# Mutating a minibinder against a Cellulomonas Nudix protein

The target was a Nudix hydrolase domain-containing protein from an unclassified Cellulomonas, possibly a single domain of it. The site was mostly strands and their adjoining loops, and the binder had 92 residues.

Target sequence: MKGTVEGRDRATRVAAYALCVDDGRVLLERWRSPNGPAWTLPGGALQFGEDPPTAVRREVLTRTSLVVEVRDVLGVDSWRASLVPSNRRSASTDTHAIRIVYAGRIVGGLLGDVDAAAERFGWVAVEALPHQLRAELVDSALAWAAVGALR

Starting binder: DYDVEAALLLLMPIAMFMNINEPTLIAEATDTGYKATVEVENISDAKAELLLKSLLVQFEDFLEKGQSADLEVNYIEPDGTKGKKTGRVKVN

Predicted complex (target, then binder):
């Protein structure tokens, strides 16, 4: 008879993103998709010991050579998944991702070897977004920004 | 074998992008690259197809020359119907 309940590994991970809007356009990361370009917010997972605004600055700078000024938090949500490595010696990990979205502003394009104009990023008109494939987080961020502007 | 974590870390942002509800993401090494599986409930056949195609596109960028990936989406539709989509990508 087995009477032992075995635990699963659990991990909380944090990712941080910026919503940068300039002259009615939002800076978005371009992903290849089967139906043309797909858009998401620039950002990514924090490295160990890294503050969330630093992660946003790092992700934007290294991929686009753009410098972002990170401002207020617009909102936070979460997402969950189970991650299962094949070797079965490692336990499955229940992953809980915390996603933080900041308001941001592009203030320069200084460092790095990547030409910002030939990048994985683009400026997309906010009014064009309903007709574009995009991550739901883009819509959440815009909604959060609209609420913040009422203050 | 240790590249399996990299493949799992690739699957996460794709599933997040598509707002896939609480998936199980499985990756393993093969002789020529990877096998990756997404198990998910409460999605439509059309969304499962889009998920598979998105995985293929992203794995094409992830793989090194000479590697391949076998991709699988096992799903249950909102009405309880089980479905499965498979695909393969190879970089030459």
């Amino acid at each position: 008879m087995k009477g032992t309940v075995e635990g699963r590994d659990r991990a909380t991970r944090v990712a941080a993103y910026a919503l940068c809007v300039d002259d009615g356009r939002v800076l978005l990361e371009r992903w290849r998709s089967p139906n043309g370009p797909a858009w998401t917010l620039p950002g990514g997972a924090l490295q160990f010991g890294e503050d969330p605004p630093t992660a946003v600055r790092r992700e934007v700078l290294t991929r686009t050579s753009l410098v972002v000024e990170v401002r207020d938090v617009l909102g936070v949500d979460s997402w969950r998944a189970s991650l299962v490595p094949s070797n079965r010696r490692s336990a499955s990990t229940d992953t809980h991702a915390i996603r933080i979205v900041y308001a941001g502003r592009i203030v320069g394009g200084l460092l790095g070897d990547v030409d910002a104009a030939a990048e994985r990023f683009g400026w997309v008109a906010v009014e064009a977004l309903p007709h574009q494939l995009r991550a739901e987080l883009v819509d959440s961020a815009l909604a959060w920004a609209a609420v913040g502007a009422l203050r | 074998d240790y590249d399996v974590e990299a493949a799992l870390l690739l699957l996460m942002p794709i599933a997040m992008f598509m707002n896939i509800n609480e998936p199980t993401l499985i990756a393993e090494a093969t002789d020529t690259g990877y096998k990756a599986t997404v198990e998910v409930e409460n999605i439509s056949d059309a969304k499962a197809e889009l998920l598979l195609k998105s995985l293929l596109v992203q794995f094409e960028d992830f793989l090194e020359k000479g590697q391949s990936a076998d991709l699988e989406v096992n799903y249950i539709e909102p009405d309880g119907t089980k479905g499965k989509k498979t695909g393969r990508v190879k970089v030459n």

Initially, the binder's first strand paired with target S82, V84 and S86. Its first helix lay against target W31, W79 and L83 to P85, and its second against target R32 to P34.

The structures were all modeled, so every effect on binding is a prediction, not a measurement. Each round mutated the best binder so far, called the parent sequence.

## 1. L8F and A29S

L8F with A29S was predicted to be neutral, and the parent sequence stayed. On the first helix, phenylalanine covered target L83, V84 and P85 as leucine had, although binder V4 lost target P85. Strand position 29 made no stable contact with either side chain.

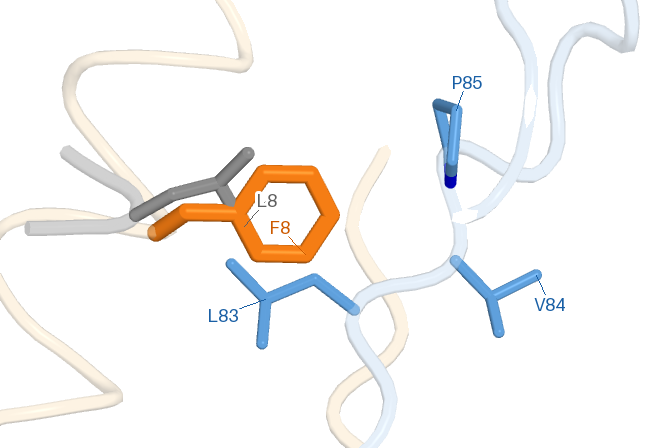
L8F beside target L83, V84 and P85, with the old side chain gray, the new one orange and target residues blue. Throughout, dashed lines are the polar contacts of just the one model drawn; the text goes by what most predictions agree on, which may be fewer bonds.

## 2. L9F and F17L

Predicted affinity increased with L9F and F17L, and both were carried forward. On the first helix, F9 reached target R13, where leucine had made no lasting contact. The smaller L17 kept target W31, A38 and A135 but gave up T40, L133 and R134, while binder Q58 gained packing against target W31. An aromatic ring beside arginine can be favorable, but neither mutation was isolated.

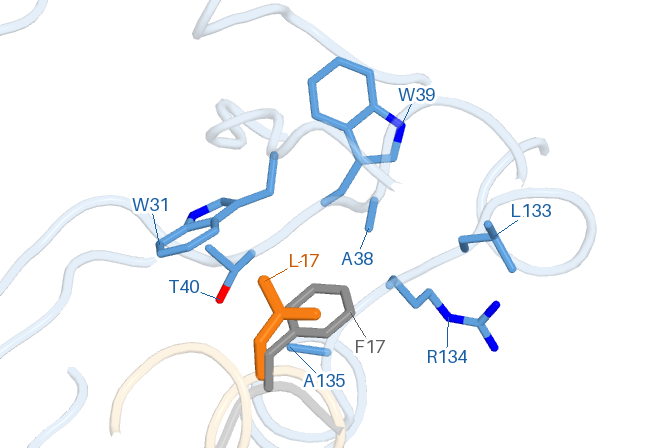
F17L among target W31, A38, T40 and L133 to A135.

## 3. M16F and L25D

M16F and L25D ranked far worse, with no reliable binding mode. In the parent sequence, M16 had rested on target W79 and L25 had hydrogen-bonded through its backbone to target S82 and V84. A rigid ring may have fitted poorly, or aspartate, a poor strand former, may have disturbed the pairing.

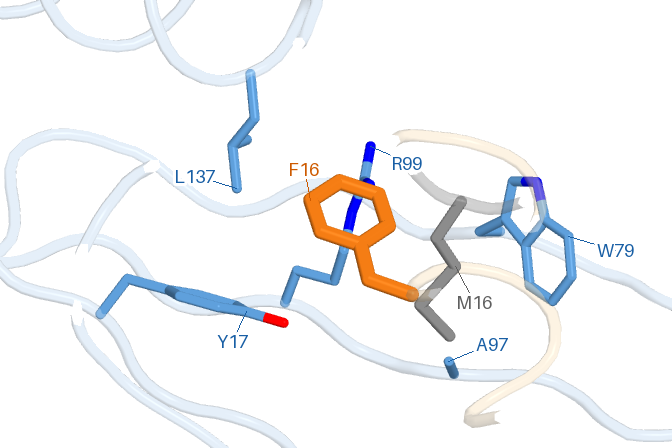
M16F laid onto the earlier design's pose, near target W79, A97 and R99.

## 4. F9R, A27N and K53P

The combination of F9R, A27N and K53P was predicted to be strongly deleterious. Position 9 lost target R13, plausibly through repulsion between the arginines. N27 kept the strand's backbone bonds and P53 still touched target P34. However, proline may have distorted the second helix, where Q58 lost its hydrogen bond to the backbone of target R32.

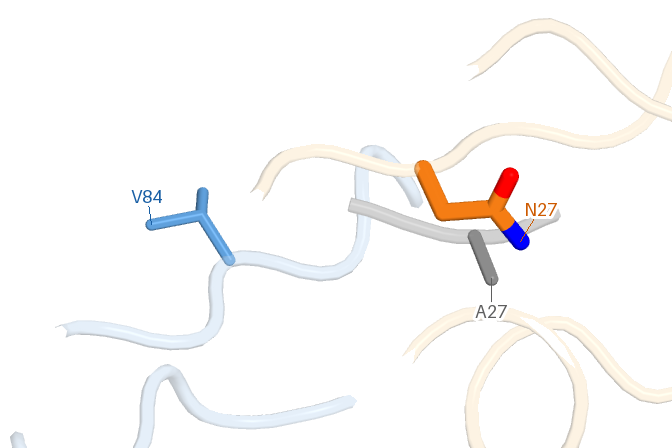
A27N beside target V84.

## 5. P13E and L56K

With P13E and L56K, the design was predicted to bind better and became the parent sequence. E13 lay against target W31 as proline had, position 56 stayed out of steady contact, and binder F9 gained target L83. The contacts explained little, though removing a proline may have steadied the first helix.

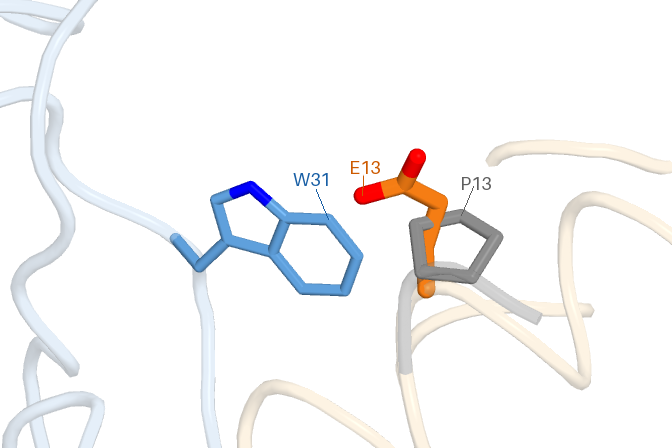
P13E against target W31.

## 6. L8M, E13P and I26A

L8M, E13P and I26A gave what was expected to be a much weaker binder. M8 retained only target L83, A26 kept target V84 but lost N87, and the restored proline still met target W31. Binder A27 also lost its backbone bonds to target V84 and S86, suggesting that this end of the strand had peeled away.

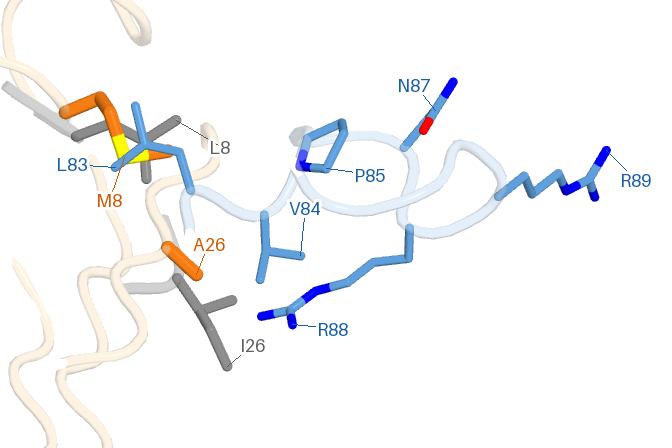
L8M and I26A near target L83 to P85 and N87.

## 7. I26S and L50D

Predicted affinity fell sharply with I26S and L50D. S26 kept target V84 but lost N87, and D50 gave up leucine's glancing contact with target P34 and N35. Binder L8 slipped off target V84 and P85. Replacing greasy side chains with polar ones may have cost more than a new salt bridge between binder E28 and target R88 returned.

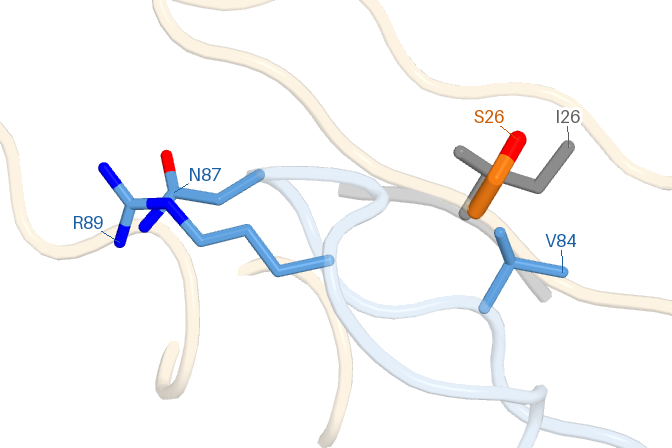
I26S near target V84, N87 and R89.

## 8. L8F and I26D

L8F paired with I26D ranked worse. F8 reached only target L83, D26 lost target N87, and binder A27 lost its backbone bond to target V84. Since L8F had been tolerated in round 1, albeit in another background, the likelier cause was the charge placed against hydrophobic target V84.

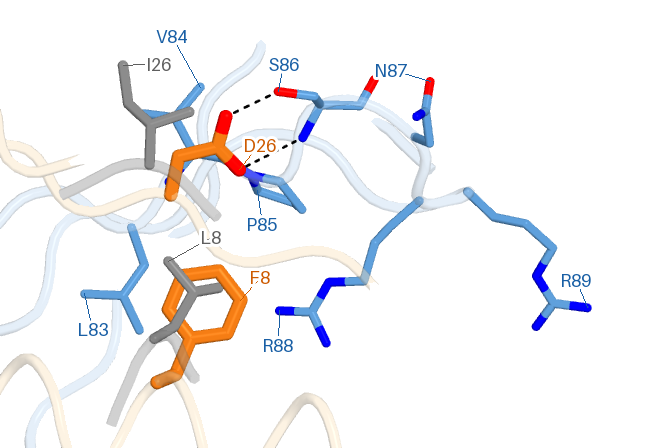
L8F and I26D along target L83 to R89.

## 9. M16L, A27V and E60D

M16L, A27V and E60D were together predicted to bind far worse. L16 kept target W79 and added R99, but V27 lost the backbone bonds to target V84 and S86, merely brushing that stretch. On the second helix, D60 no longer formed a salt bridge with target R32, perhaps because aspartate was too short.

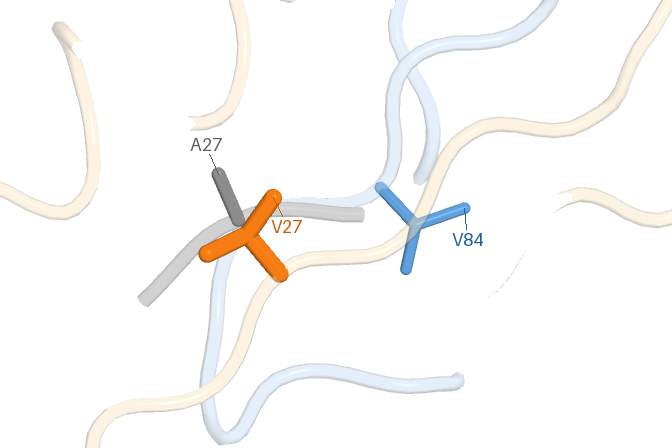
A27V next to target V84.

## 10. F9W, A15M and A27W

The variant carrying F9W, A15M and A27W ranked far below the parent sequence. W9 kept target R13 but lost L83, M15 still touched target W79, and W27 preserved the strand pairing. Binder L8 lost target V84, so the added bulk may have displaced the first helix, though these modest changes hardly explained the drop.

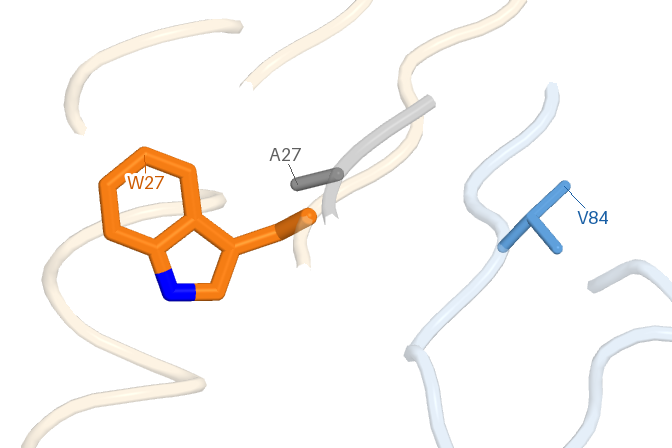
A27W alongside target V84.

## 11. M16F, P23Q and V57Y

M16F, P23Q and V57Y were predicted to be severely deleterious, and the binder could not be placed with confidence. Previously, M16 and the loop residue P23 had both leaned on target W79, while V57 had fitted against target R32 to P34. Both rounds containing M16F had left the pose uncertain, implicating the ring without isolating it.

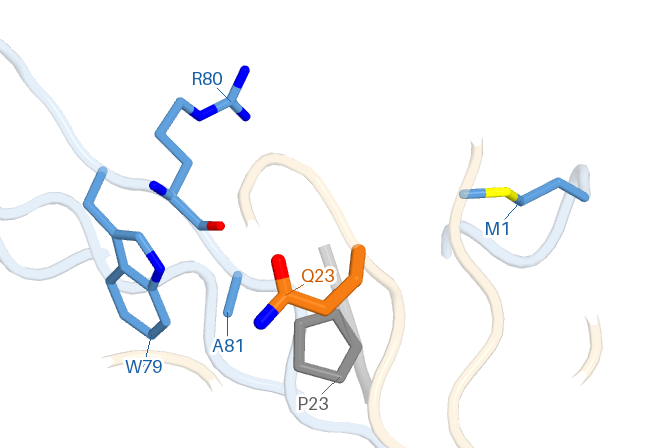
P23Q near target W79, R80 and A81.

## 12. L25M and Q58R

A much weaker binder was expected from L25M and Q58R. M25 preserved the strand's backbone bonds and packed against target L83. R58 still touched target W31 but lost glutamine's hydrogen bond to the backbone of target R32. It also put a positive charge near that arginine, which may have been unfavorable.

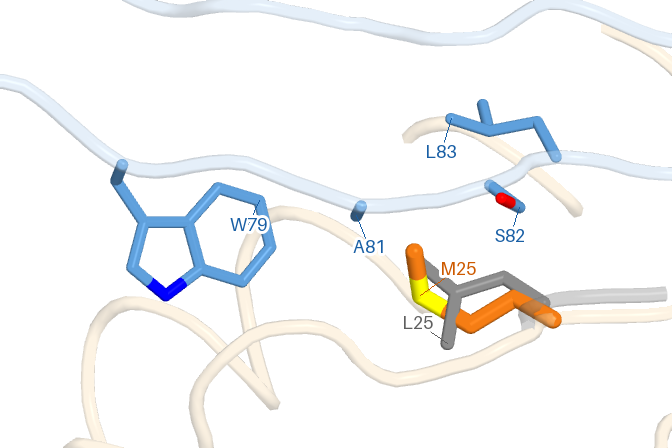
L25M beside target W79 and A81 to L83.

## 13. I20Q and N21G

The loop mutations I20Q and N21G greatly decreased predicted affinity. Q20 kept its backbone bond to target W79, and G21 added one where asparagine had only grazed it. Yet the binder shifted, and its E22 lost backbone pairing with target R80. Glycine's flexibility, or the loss of isoleucine, may have loosened the loop.

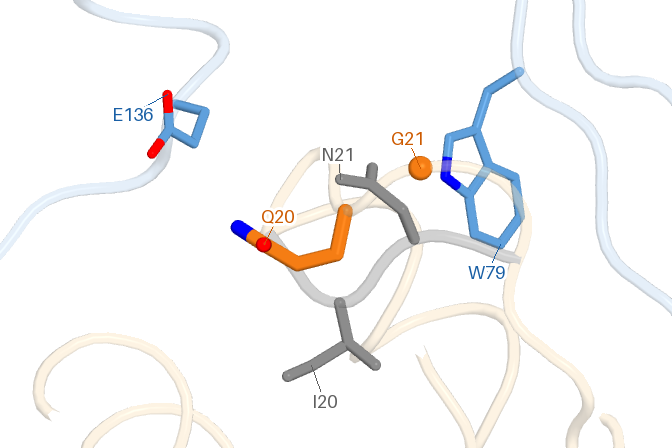
I20Q and N21G near target W79 and E136.

## 14. F9E, I26V and V57I

F9E, I26V and V57I ranked better, and all were kept. E9 traded packing against target R13 and L83 for a salt bridge with R13, a natural charge match. V26 held target V84 without N87, suggesting that a branched hydrophobic residue mattered more here than that extra contact. I57 still covered target R32 to P34, though without the backbone bond to R32, and binder L50 settled against target P34. The individual contributions remained unresolved.

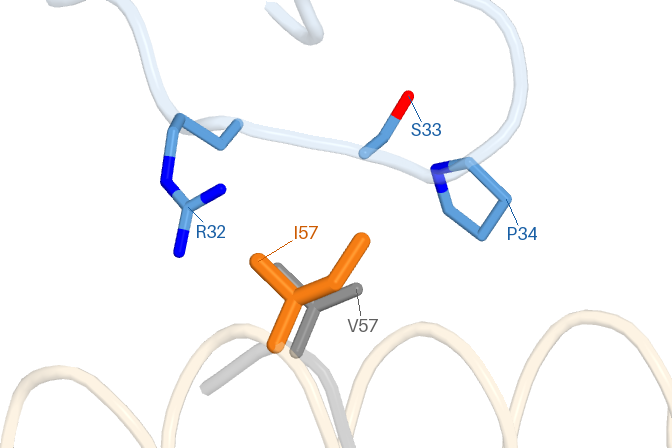
V57I against target R32, S33 and P34.

## 15. P23W and I57W

Introducing P23W and I57W was predicted to weaken binding greatly. W23 kept proline's contacts and added a backbone bond to target R80. W57, however, left target R32 to P34 for A38 and L133, and binder L50 lost target P34. The indole was probably too large for isoleucine's place.

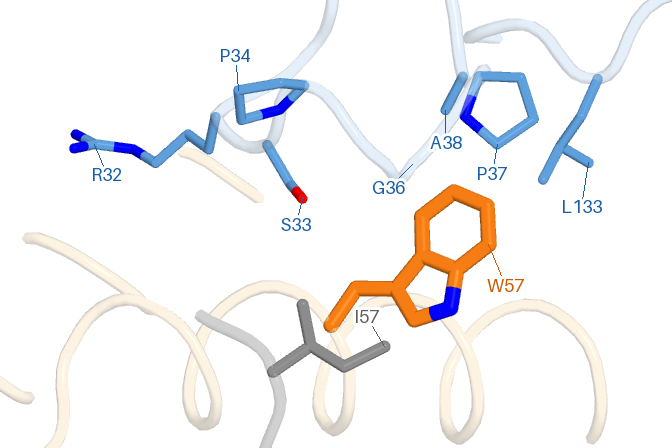
I57W near target R32 to P34, A38 and L133.

## 16. L25V, V26D and S54A

L25V, V26D and S54A also ranked far worse. V25 kept the strand pairing and added target L83, while A54 met target W31 where serine had skimmed P34. D26 still touched target V84, but binder L8 lost V84 and P85. This echoed round 8 and again suggested that aspartate suited position 26 poorly.

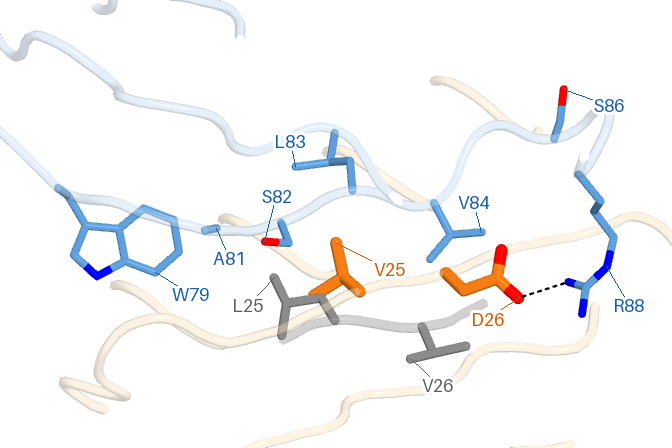
L25V and V26D along target A81 to V84 and S86.

## 17. L8R, L10N and A27Y

Predicted affinity decreased with L8R, L10N and A27Y. R8 retained only target L83, and N10 lost target W31, as did binder E13. Y27 kept the strand pairing and covered target L83 to P85, which may have partly offset the first helix's lost hydrophobic packing.

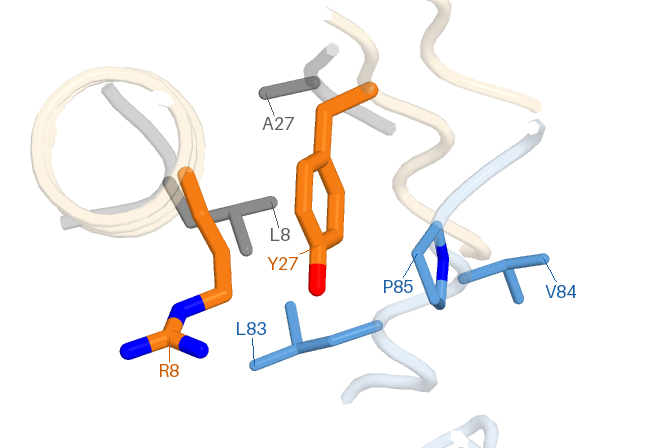
A27Y and L8R beside target L83, V84 and P85.

## What the predictions favor

The best design came from round 14 and ranked far better than the start, with a confidently modeled interface. Its net mutations were L9E, P13E, F17L, I26V, L56K and V57I.

Final binder: DYDVEAALELLMEIAMLMNINEPTLVAEATDTGYKATVEVENISDAKAELLLKSLKIQFEDFLEKGQSADLEVNYIEPDGTKGKKTGRVKVN

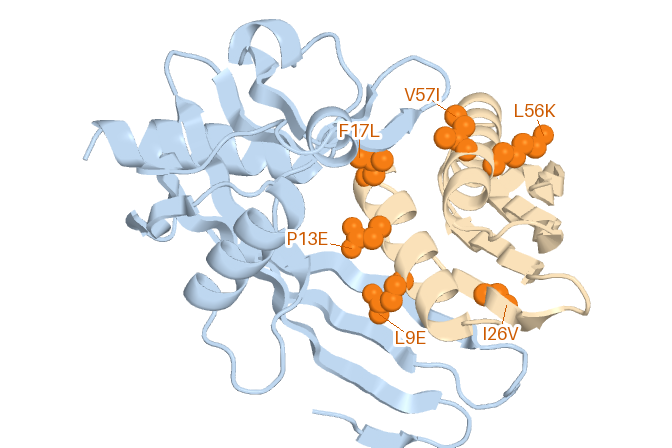
The final complex, with the target pale blue, the binder pale orange and side chains differing from the start as orange spheres.

Because mutations came in groups, preferences at single positions remain inferences. The predictions favor backbone pairing from binder positions 22 to 27 along target R80 to S86, with P23, L25, a branched hydrophobic residue at 26 and alanine at 27.

On the first helix, they favor a hydrophobic residue at 8 against target L83 to P85, methionine at 16 against target W79, leucines at 10 and 17 against target W31, and glutamate at 9 facing target R13. On the second, they favor valine or isoleucine at 57, with Q58 bonding to the backbone of target R32 and E60 and D61 meeting its charge.

They argue against large aromatics at binder positions 16 and 57, small polar residues or alanine at 26, and arginines facing the target's own. Proline at 13 or 53 and changes to the loop at 20 and 21 also look best avoided.